# A nanobody against peptidyl-prolyl cis-trans isomerase C

This site on peptidyl-prolyl cis-trans isomerase C poses a problem of mixed chemistry. Hydrophobic side chains lie beside arginines, lysines and glutamines, many of them on loops. A binder must cover the greasy surface while leaving the polar groups with partners or access to water.

Target sequence: MFGWNKKKKTASARHILVSDREQCEALKAVIEAGADFAEVAKQHSTCPSGKNGGDLGSFRERQMVKEFNDVVFSAELHKVHGPVKTQFGYHLIEITERSTDK

Starting nanobody: QVKLEESGGGLVQAGGSLRLSCAASERTDDIAAMAWFRQAPGAEREFVAVIAWIGGSTYYADSVKGRFTISRDNAKVTVYLQMNNLKREDTAVYFCAVALGYSPYRKESDYDYWGQGTQVTVSS

Backbone model:
Amino acid sequence: MFGWNKKKKTASARHILVSDREQCEALKAVIEAGADFAEVAKQHSTCPSGKNGGDLGSFRERQMVKEFNDVVFSAELHKVHGPVKTQFGYHLIEITERSTDK
Amino acid sequence: QVKLEESGGGLVQAGGSLRLSCAASERTDDIAAMAWFRQAPGAEREFVAVIAWIGGSTYYADSVKGRFTISRDNAKVTVYLQMNNLKREDTAVYFCAVALGYSPYRKESDYDYWGQGTQVTVSS
Repeated sequence: MFGWNKKKKTASARHILVSDREQCEALKAVIEAGADFAEVAKQHSTCPSGKNGGDLGSFRERQMVKEFNDVVFSAELHKVHGPVKTQFGYHLIEITERSTDK
Repeated sequence: QVKLEESGGGLVQAGGSLRLSCAASERTDDIAAMAWFRQAPGAEREFVAVIAWIGGSTYYADSVKGRFTISRDNAKVTVYLQMNNLKREDTAVYFCAVALGYSPYRKESDYDYWGQGTQVTVSS
């Protein structure tokens, strides 16, 4: 019992979801070339969060599908990751905050 | 324990519409997804639609794609199923399901809590 900790990690992220892998790669390239992530999300994302710049707010570890979760809780903050394939399609993900990095 | 209460079922003519609701209560902090399944008489329960609780991404069974829309109200912890252009094949008991932990795939075993079901009957 001593030292056992069940506290879940948390993170904040934004994402863009599209159904086509090539489209996802093209959007990543456009963002890396300077396009605003939030505007790309509003124009192209098929997720409802797209109308709010792709913002997902804050969430706990393992509240997302495994593939998404694994990126959010291991990858570099403030960088666009993807394409990440899930049952929902292809994601571009930017992690904006993570509890283990504070 | 998560408690689920479905509503909105009933009798409707083919081509018509119904909207199902499912409210979750008690221990809802860890909800990863909510889904709808259905079971026709003599059949196995089959997946209909799922919505990821964070972000609202959705996925549909091929048989309902384009006709059914799953949506949610985060504040009320409620999921909806808008069913348009209903067919006789859509006649079933519709069940709401909740997954805690990872947002699940399309199997019954991926879901932790279930409602009691609401009957949808589509007549000619």

Every structure here is a prediction, and every verdict on binding derives from those predictions rather than from experiment. Residues are numbered sequentially along each chain, with no antibody scheme.

In the starting model, the binder's CDR1 meets target R60 and Q63, CDR2 covers a hydrophobic patch that includes target M64 and F88, and CDR3 spans target R62 to N69 and reaches Q87. Each round applies swaps to the current lead, the best design so far, which is initially the starting nanobody.

## The central contacts of CDR2 and CDR3

Due to I54L+Y102F, the predicted interaction is undermined in round 1. Binder I54 rests against target L56, F59, Q63 and M64. Binder Y102 lies along target R62, V65, K66 and N69, and shares a main-chain hydrogen bond with R62. The variant cannot be placed reliably, so its contacts are unknown; either the shifted branch point or the missing hydroxyl could matter.

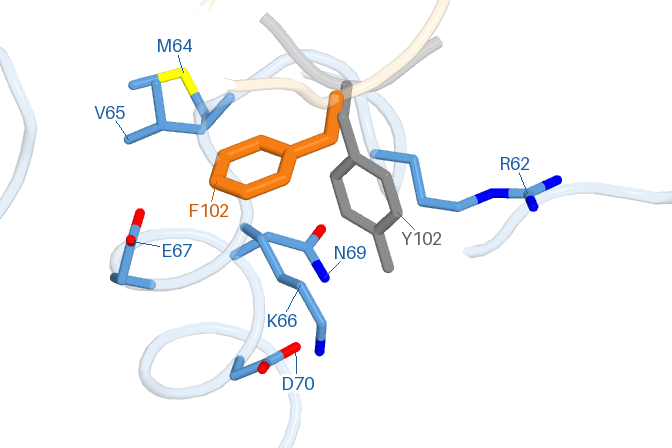
Y102F overlaid on the earlier pose near target R62, K66 and N69, with the old side chain gray, the new one orange and target residues blue. Here and below, any dashes link polar atoms that lie close in one sampled model; the discussion ignores those that don't recur across predictions.

On the prediction for round 2, Y102P+S103G+P104D would make binding much weaker. These swaps rewrite the CDR3 segment whose backbone bonds to target R62 and Q87, and no dependable pose emerges. Proline removes a ring and a backbone NH, while the other two swaps add flexibility, so the loop may lose its shape.

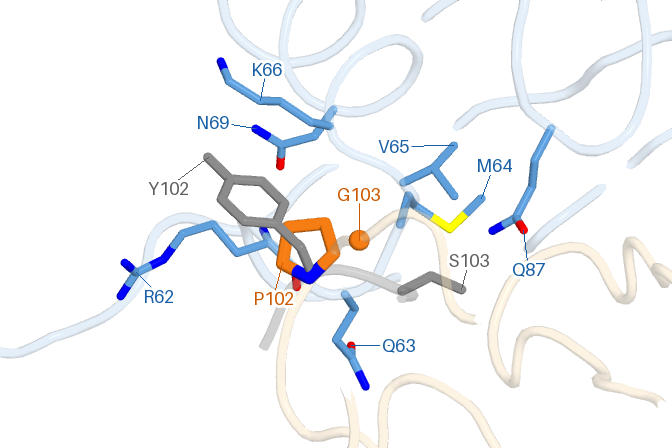
Y102P and S103G overlaid on the earlier pose near target R62, V65 and Q87.

Scoring of G56R+G101P in round 3 places its predicted binding far below the current lead. The two binder glycines only graze target P48 and R62, respectively, and the variant's placement is uncertain. Sparse contact need not mean freedom to change, since glycine permits backbone angles that other residues resist.

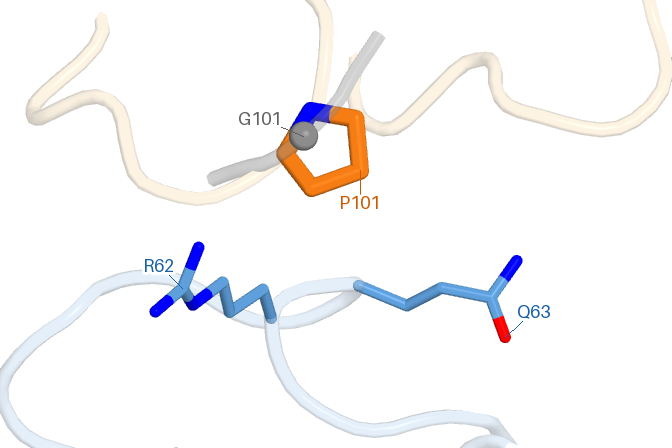
G101P near target R62 and Q63.

## The F88 flank and the R62 loop

Think of S57Y+Y59H+G101H, in round 4, as a predicted downgrade to binding. Binder S57 and Y59 both lean on target F88, and G101 skims R62. The model finds no convincing arrangement for the variant. Two new rings may crowd the interface, or histidine may be too polar a partner for F88.

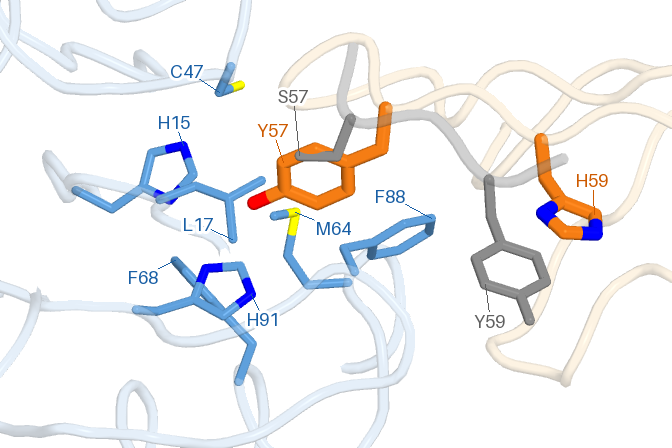
S57Y and Y59H near target L17, C47 and F88.

In round 5, the G56D+Y102N+S103L variant is judged far worse than the current lead in predicted binding. Asparagine offers much less surface than the tyrosine lying along target R62 and K66, and leucine adds bulk where serine just reaches target V65 and Q87. Without a trustworthy pose, these remain possible causes.

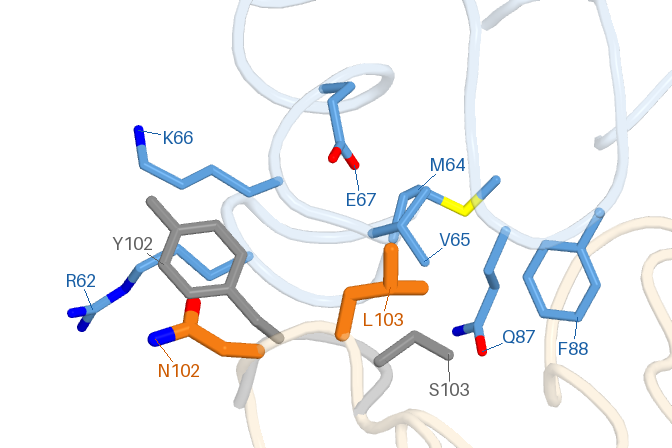
Y102N and S103L overlaid on the earlier pose near target R62, V65 and Q87.

Due to A32G+S57A+Y102F, the modelled interaction is badly undermined in round 6. Each swap trims a contacting residue: a methyl beside target Q63, a hydroxyl beside F88 and a hydroxyl from the ring along R62. Small losses may add up, though the new contacts cannot be resolved.

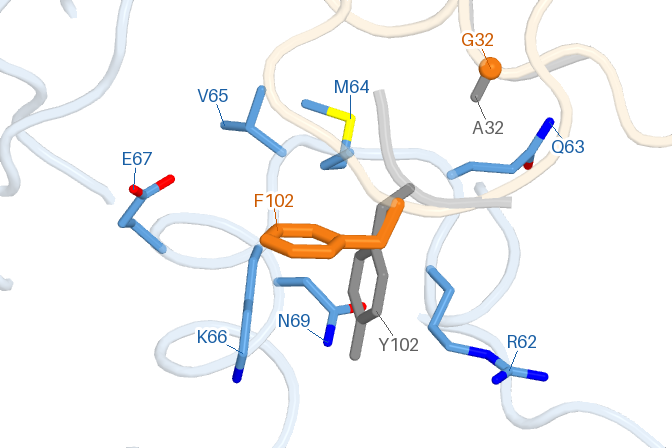
Y102F and A32G overlaid on the earlier pose near target R62, Q63 and K66.

On the prediction for round 7, A52I+G101Y+Y102F would make binding weaker. Binder A52 already meets target F88, so isoleucine may overfill that space, as tyrosine may near R62. The docking is uncertain, and Y102F again comes with companions that obscure its own effect.

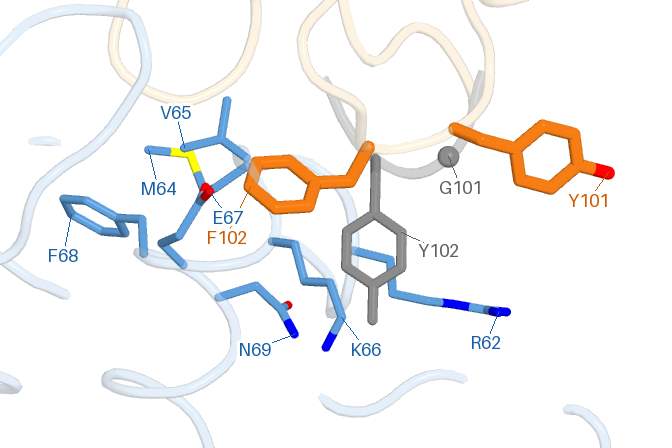
Y102F and G101Y overlaid on the earlier pose near target R62, K66 and N69.

Scoring of A32M+Y102R+P104I in round 8 puts its expected binding far below the current lead. No clear binding geometry results. Arginine brings positive charge toward target R62 and K66, methionine needs more room than alanine beside Q63, and losing proline may loosen the backbone that bonds to Q87.

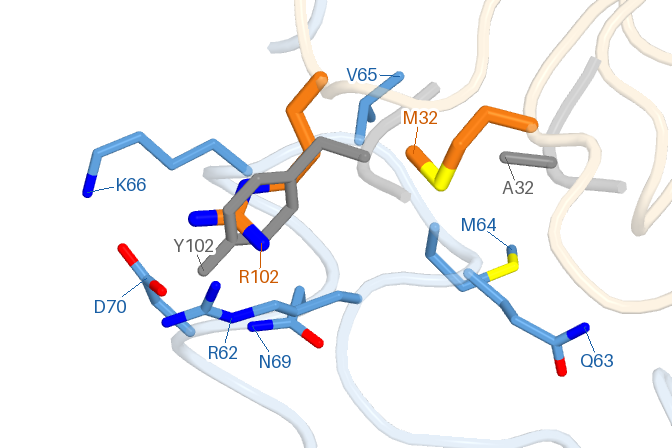
Y102R and A32M near target R62, Q63 and K66.

Think of round 9's Y102F+S103G+Y105F as a downgrade to predicted binding. Three hydroxyls disappear from CDR3, including that of binder Y105, which rests on target Q87. The rings remain, yet the pose becomes doubtful, suggesting a role for polar groups or loop stiffness.

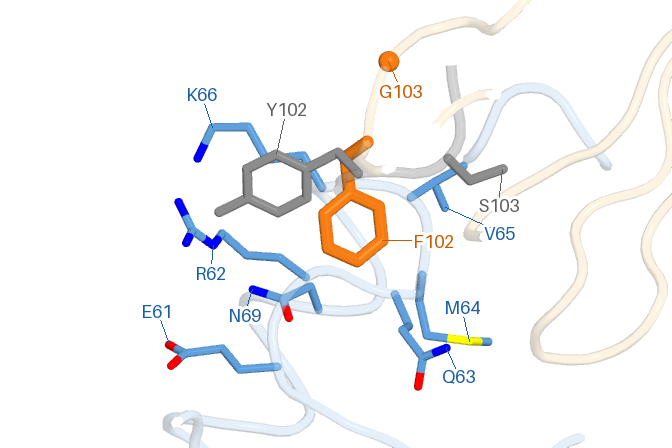
Y102F and S103G overlaid on the earlier pose near target R62, V65 and K66.

## The CDR2 turn and its neighbors

The I54L+G55A+Y105H variant of round 10 is judged far worse in computed binding. Binder G55 lightly brushes target C47, P48, S49 and L56, next to the closely fitted I54, while histidine replaces the ring on target Q87. No settled pose is available. I54L now features in two losses, which casts suspicion on it without isolating it.

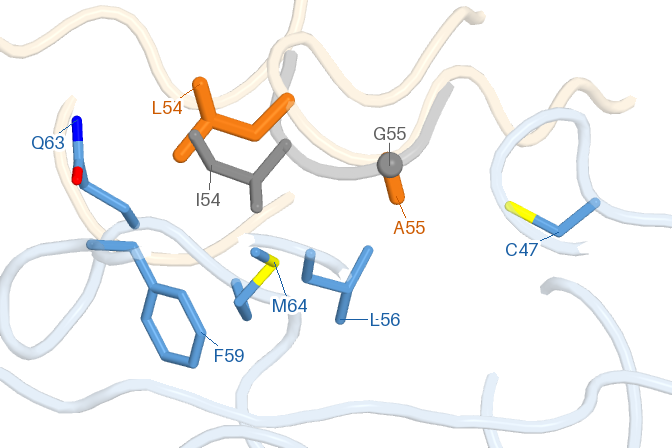
I54L and G55A near target L56, F59 and M64.

Due to G56F+T58N+Y105T, the predicted interaction is undermined in round 11. Binder G56 and T58 are peripheral, just reaching target P48 and F88, and threonine shortens the side chain that meets Q87. The variant has no reliable placement, and the old contacts do not explain the loss.

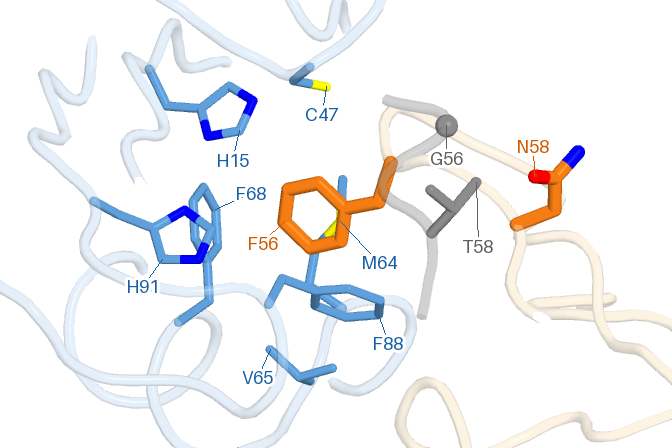
G56F and T58N near target C47, M64 and F88.

On the prediction for round 12, Y59I+G101A would make binding stronger, and this variant becomes the current lead. Binder I59 keeps the contact with target F88 and adds Q87, while A101, like the glycine before it, only skims R62. The backbone hydrogen bond to Q87 passes from binder P104 to S103, and Y105 eases away from Q87. A compact aliphatic group may fit beside F88 better than tyrosine, or alanine may steady CDR3; the two effects cannot be separated.

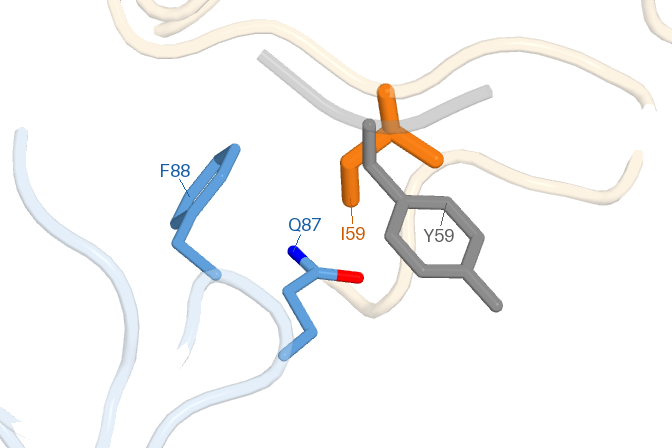
Y59I beside target Q87 and F88.

Scoring of I59Y+Y102L in round 13 places its predicted binding far below the current lead. This reverses the swap beside target F88 and removes the aromatic ring at binder position 102, which by now also touches target M64. The pose is unresolved, but leucine plausibly lacks the flat face and polar tip suited to long target side chains such as R62 and K66.

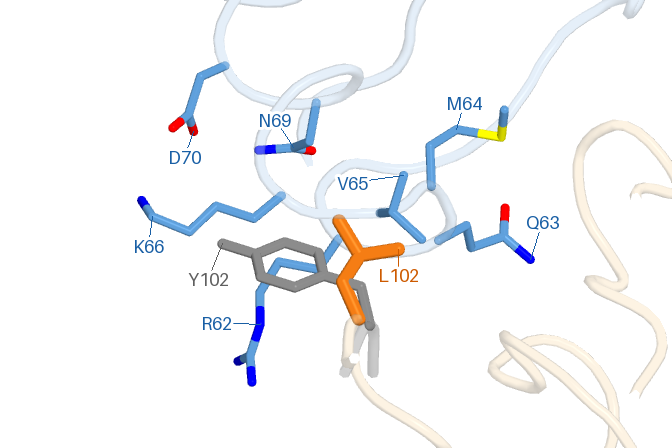
Y102L overlaid on the earlier pose near target R62, M64 and K66.

Think of D30T+G55I+G56D, in round 14, as roughly neutral for predicted binding, so the current lead stays. Binder I55 gains contacts with target H15, L56, M64 and F88, and D56 settles against P48. However, T30 merely touches target R60 where D30 forms salt bridges to K8 and R60, and binder S103 loses its bond to Q87. Added hydrophobic burial seems to offset lost polar pairing. Evidently neither glycine is indispensable.

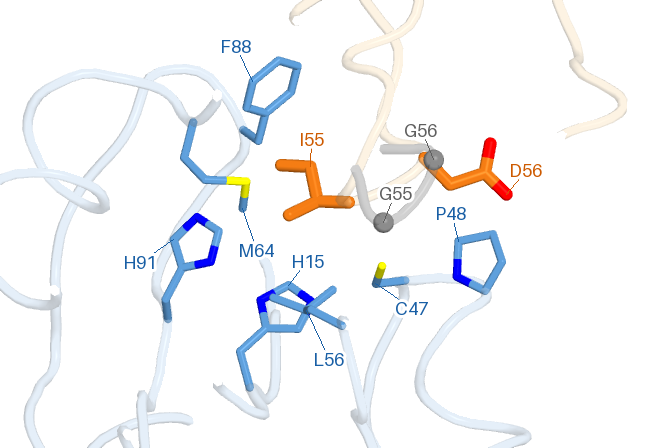
G55I and G56D near target H15, P48, L56, M64 and F88.

## CDR1 and the basic edge

In round 15, the D30A+A32G+S103D variant is judged far worse than the current lead in expected binding. Alanine cannot form the salt bridges to target K8 and R60, glycine gives up the methyl against Q63, and aspartate puts charge where the backbone bonds to Q87. The variant docks ambiguously, and no new hydrophobic group is introduced to compensate.

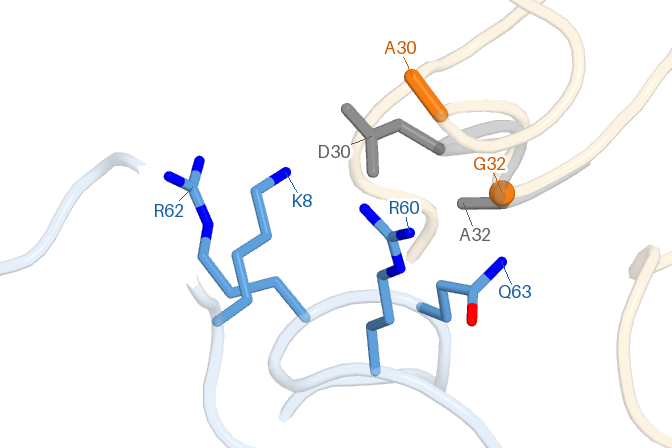
D30A and A32G overlaid on the earlier pose near target K8, R60 and Q63.

Due to D29E+D30A+Y102K, the computed interaction is severely undermined in round 16. In the current lead, both binder aspartates pair with target R60. One is now lengthened and the other removed, while lysine arrives near target R62 and K66. A poorer charge match is a reasonable inference, although no firm pose confirms it.

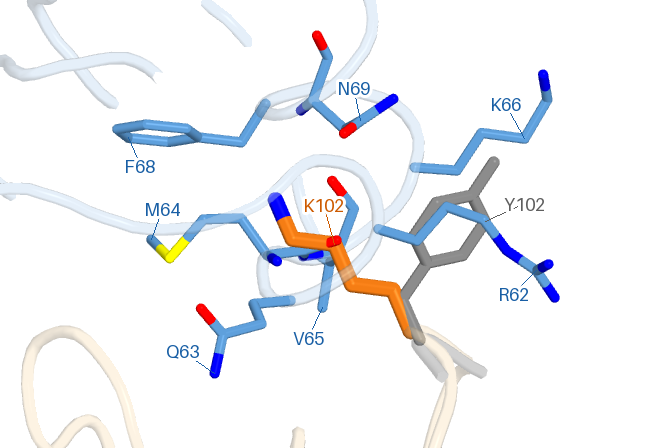
Y102K overlaid on the earlier pose near target R62, K66 and N69.

## Across the three binding loops

On the prediction for round 17, G55S+S57I+Y105Q would make binding stronger, and all three swaps are carried forward. Binder I57 reaches target L17 and C47 as well as F88, the only residue that serine rests on. S55 and Q105 make just glancing contacts. The bond to target Q87 returns from binder S103 to P104, while I59 loses Q87 and Y102 loses M64. Fuller coverage of the hydrophobic patch is the likeliest explanation, though no swap is tested alone.

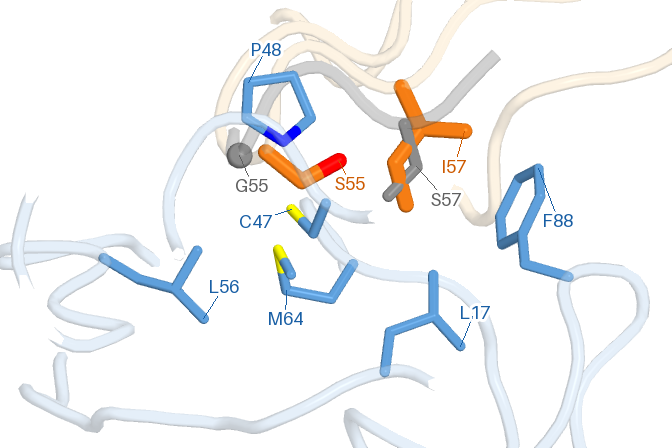
S57I and G55S near target L17, C47, M64 and F88.

Scoring of D29N+A32S+I57L in round 18 places its predicted binding above the current lead, which it replaces. Binder L57 retains target L17, C47 and F88 and adds P48, perhaps because leucine branches farther from the backbone. N29 preserves the contact with target R60 and the backbone hydrogen bond to Q63, and S32 still rests on Q63. The visible gain is at position 57, but the CDR1 swaps may also contribute.

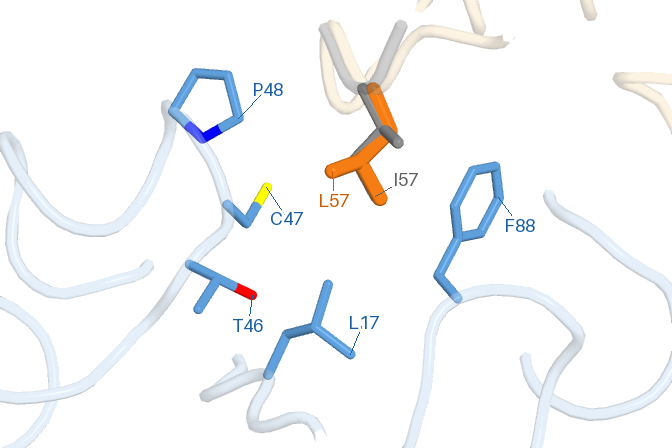
I57L near target L17, C47, P48 and F88.

Think of S32E+G56W+Y102W, in round 19, as a large predicted downgrade to binding. All three swaps enlarge a side chain: beside target Q63, near P48, and along R62, K66 and N69. Crowding is plausible, but the variant cannot be positioned with any assurance, and it is set aside.

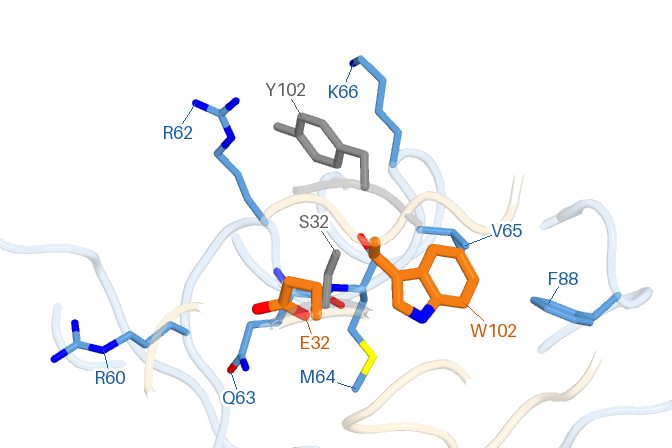
Y102W and S32E overlaid on the earlier pose near target R62, Q63 and K66.

## The whole interface

The best design is that of round 18, which differs from the start by D29N+A32S+G55S+S57L+Y59I+G101A+Y105Q. Its predicted binding is far better than the starting nanobody's, and its modelled interface is moderately confident.

Final nanobody: QVKLEESGGGLVQAGGSLRLSCAASERTNDISAMAWFRQAPGAEREFVAVIAWISGLTIYADSVKGRFTISRDNAKVTVYLQMNNLKREDTAVYFCAVALAYSPQRKESDYDYWGQGTQVTVSS

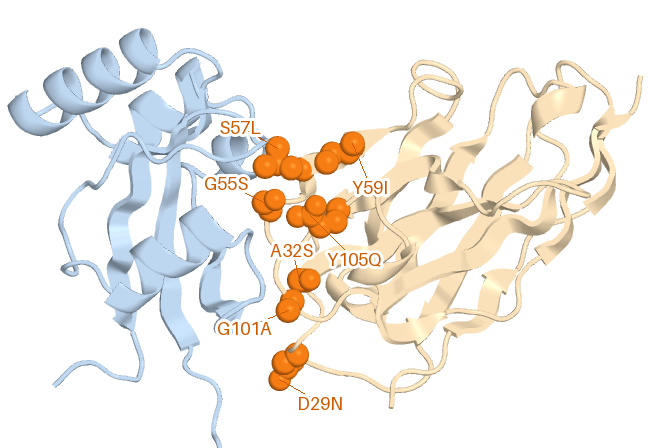
The final complex, with the target pale blue, the binder pale orange and the side chains that differ from the start as orange spheres.

The predictions favor aliphatic side chains on the target's hydrophobic patch: binder I54 against target F59, Q63 and M64, binder L57 against L17, C47, P48 and F88, and binder I59 against F88. Along the polar edge, they favor an acid at binder position 30 for target K8 and R60, a small residue at 32, and backbone hydrogen bonds from binder N29 and I31 to target Q63.

In CDR3, they favor keeping Y102 along target R62, K66 and N69, and P104 beside Q87 and F88. Every variant that replaces Y102 fares worse, even with phenylalanine, although each also carries other swaps. With the same caveat, the predictions argue against rings at binder positions 56 and 101, positive charge facing the target's basic residues, and removing the D30 salt bridges with nothing in return.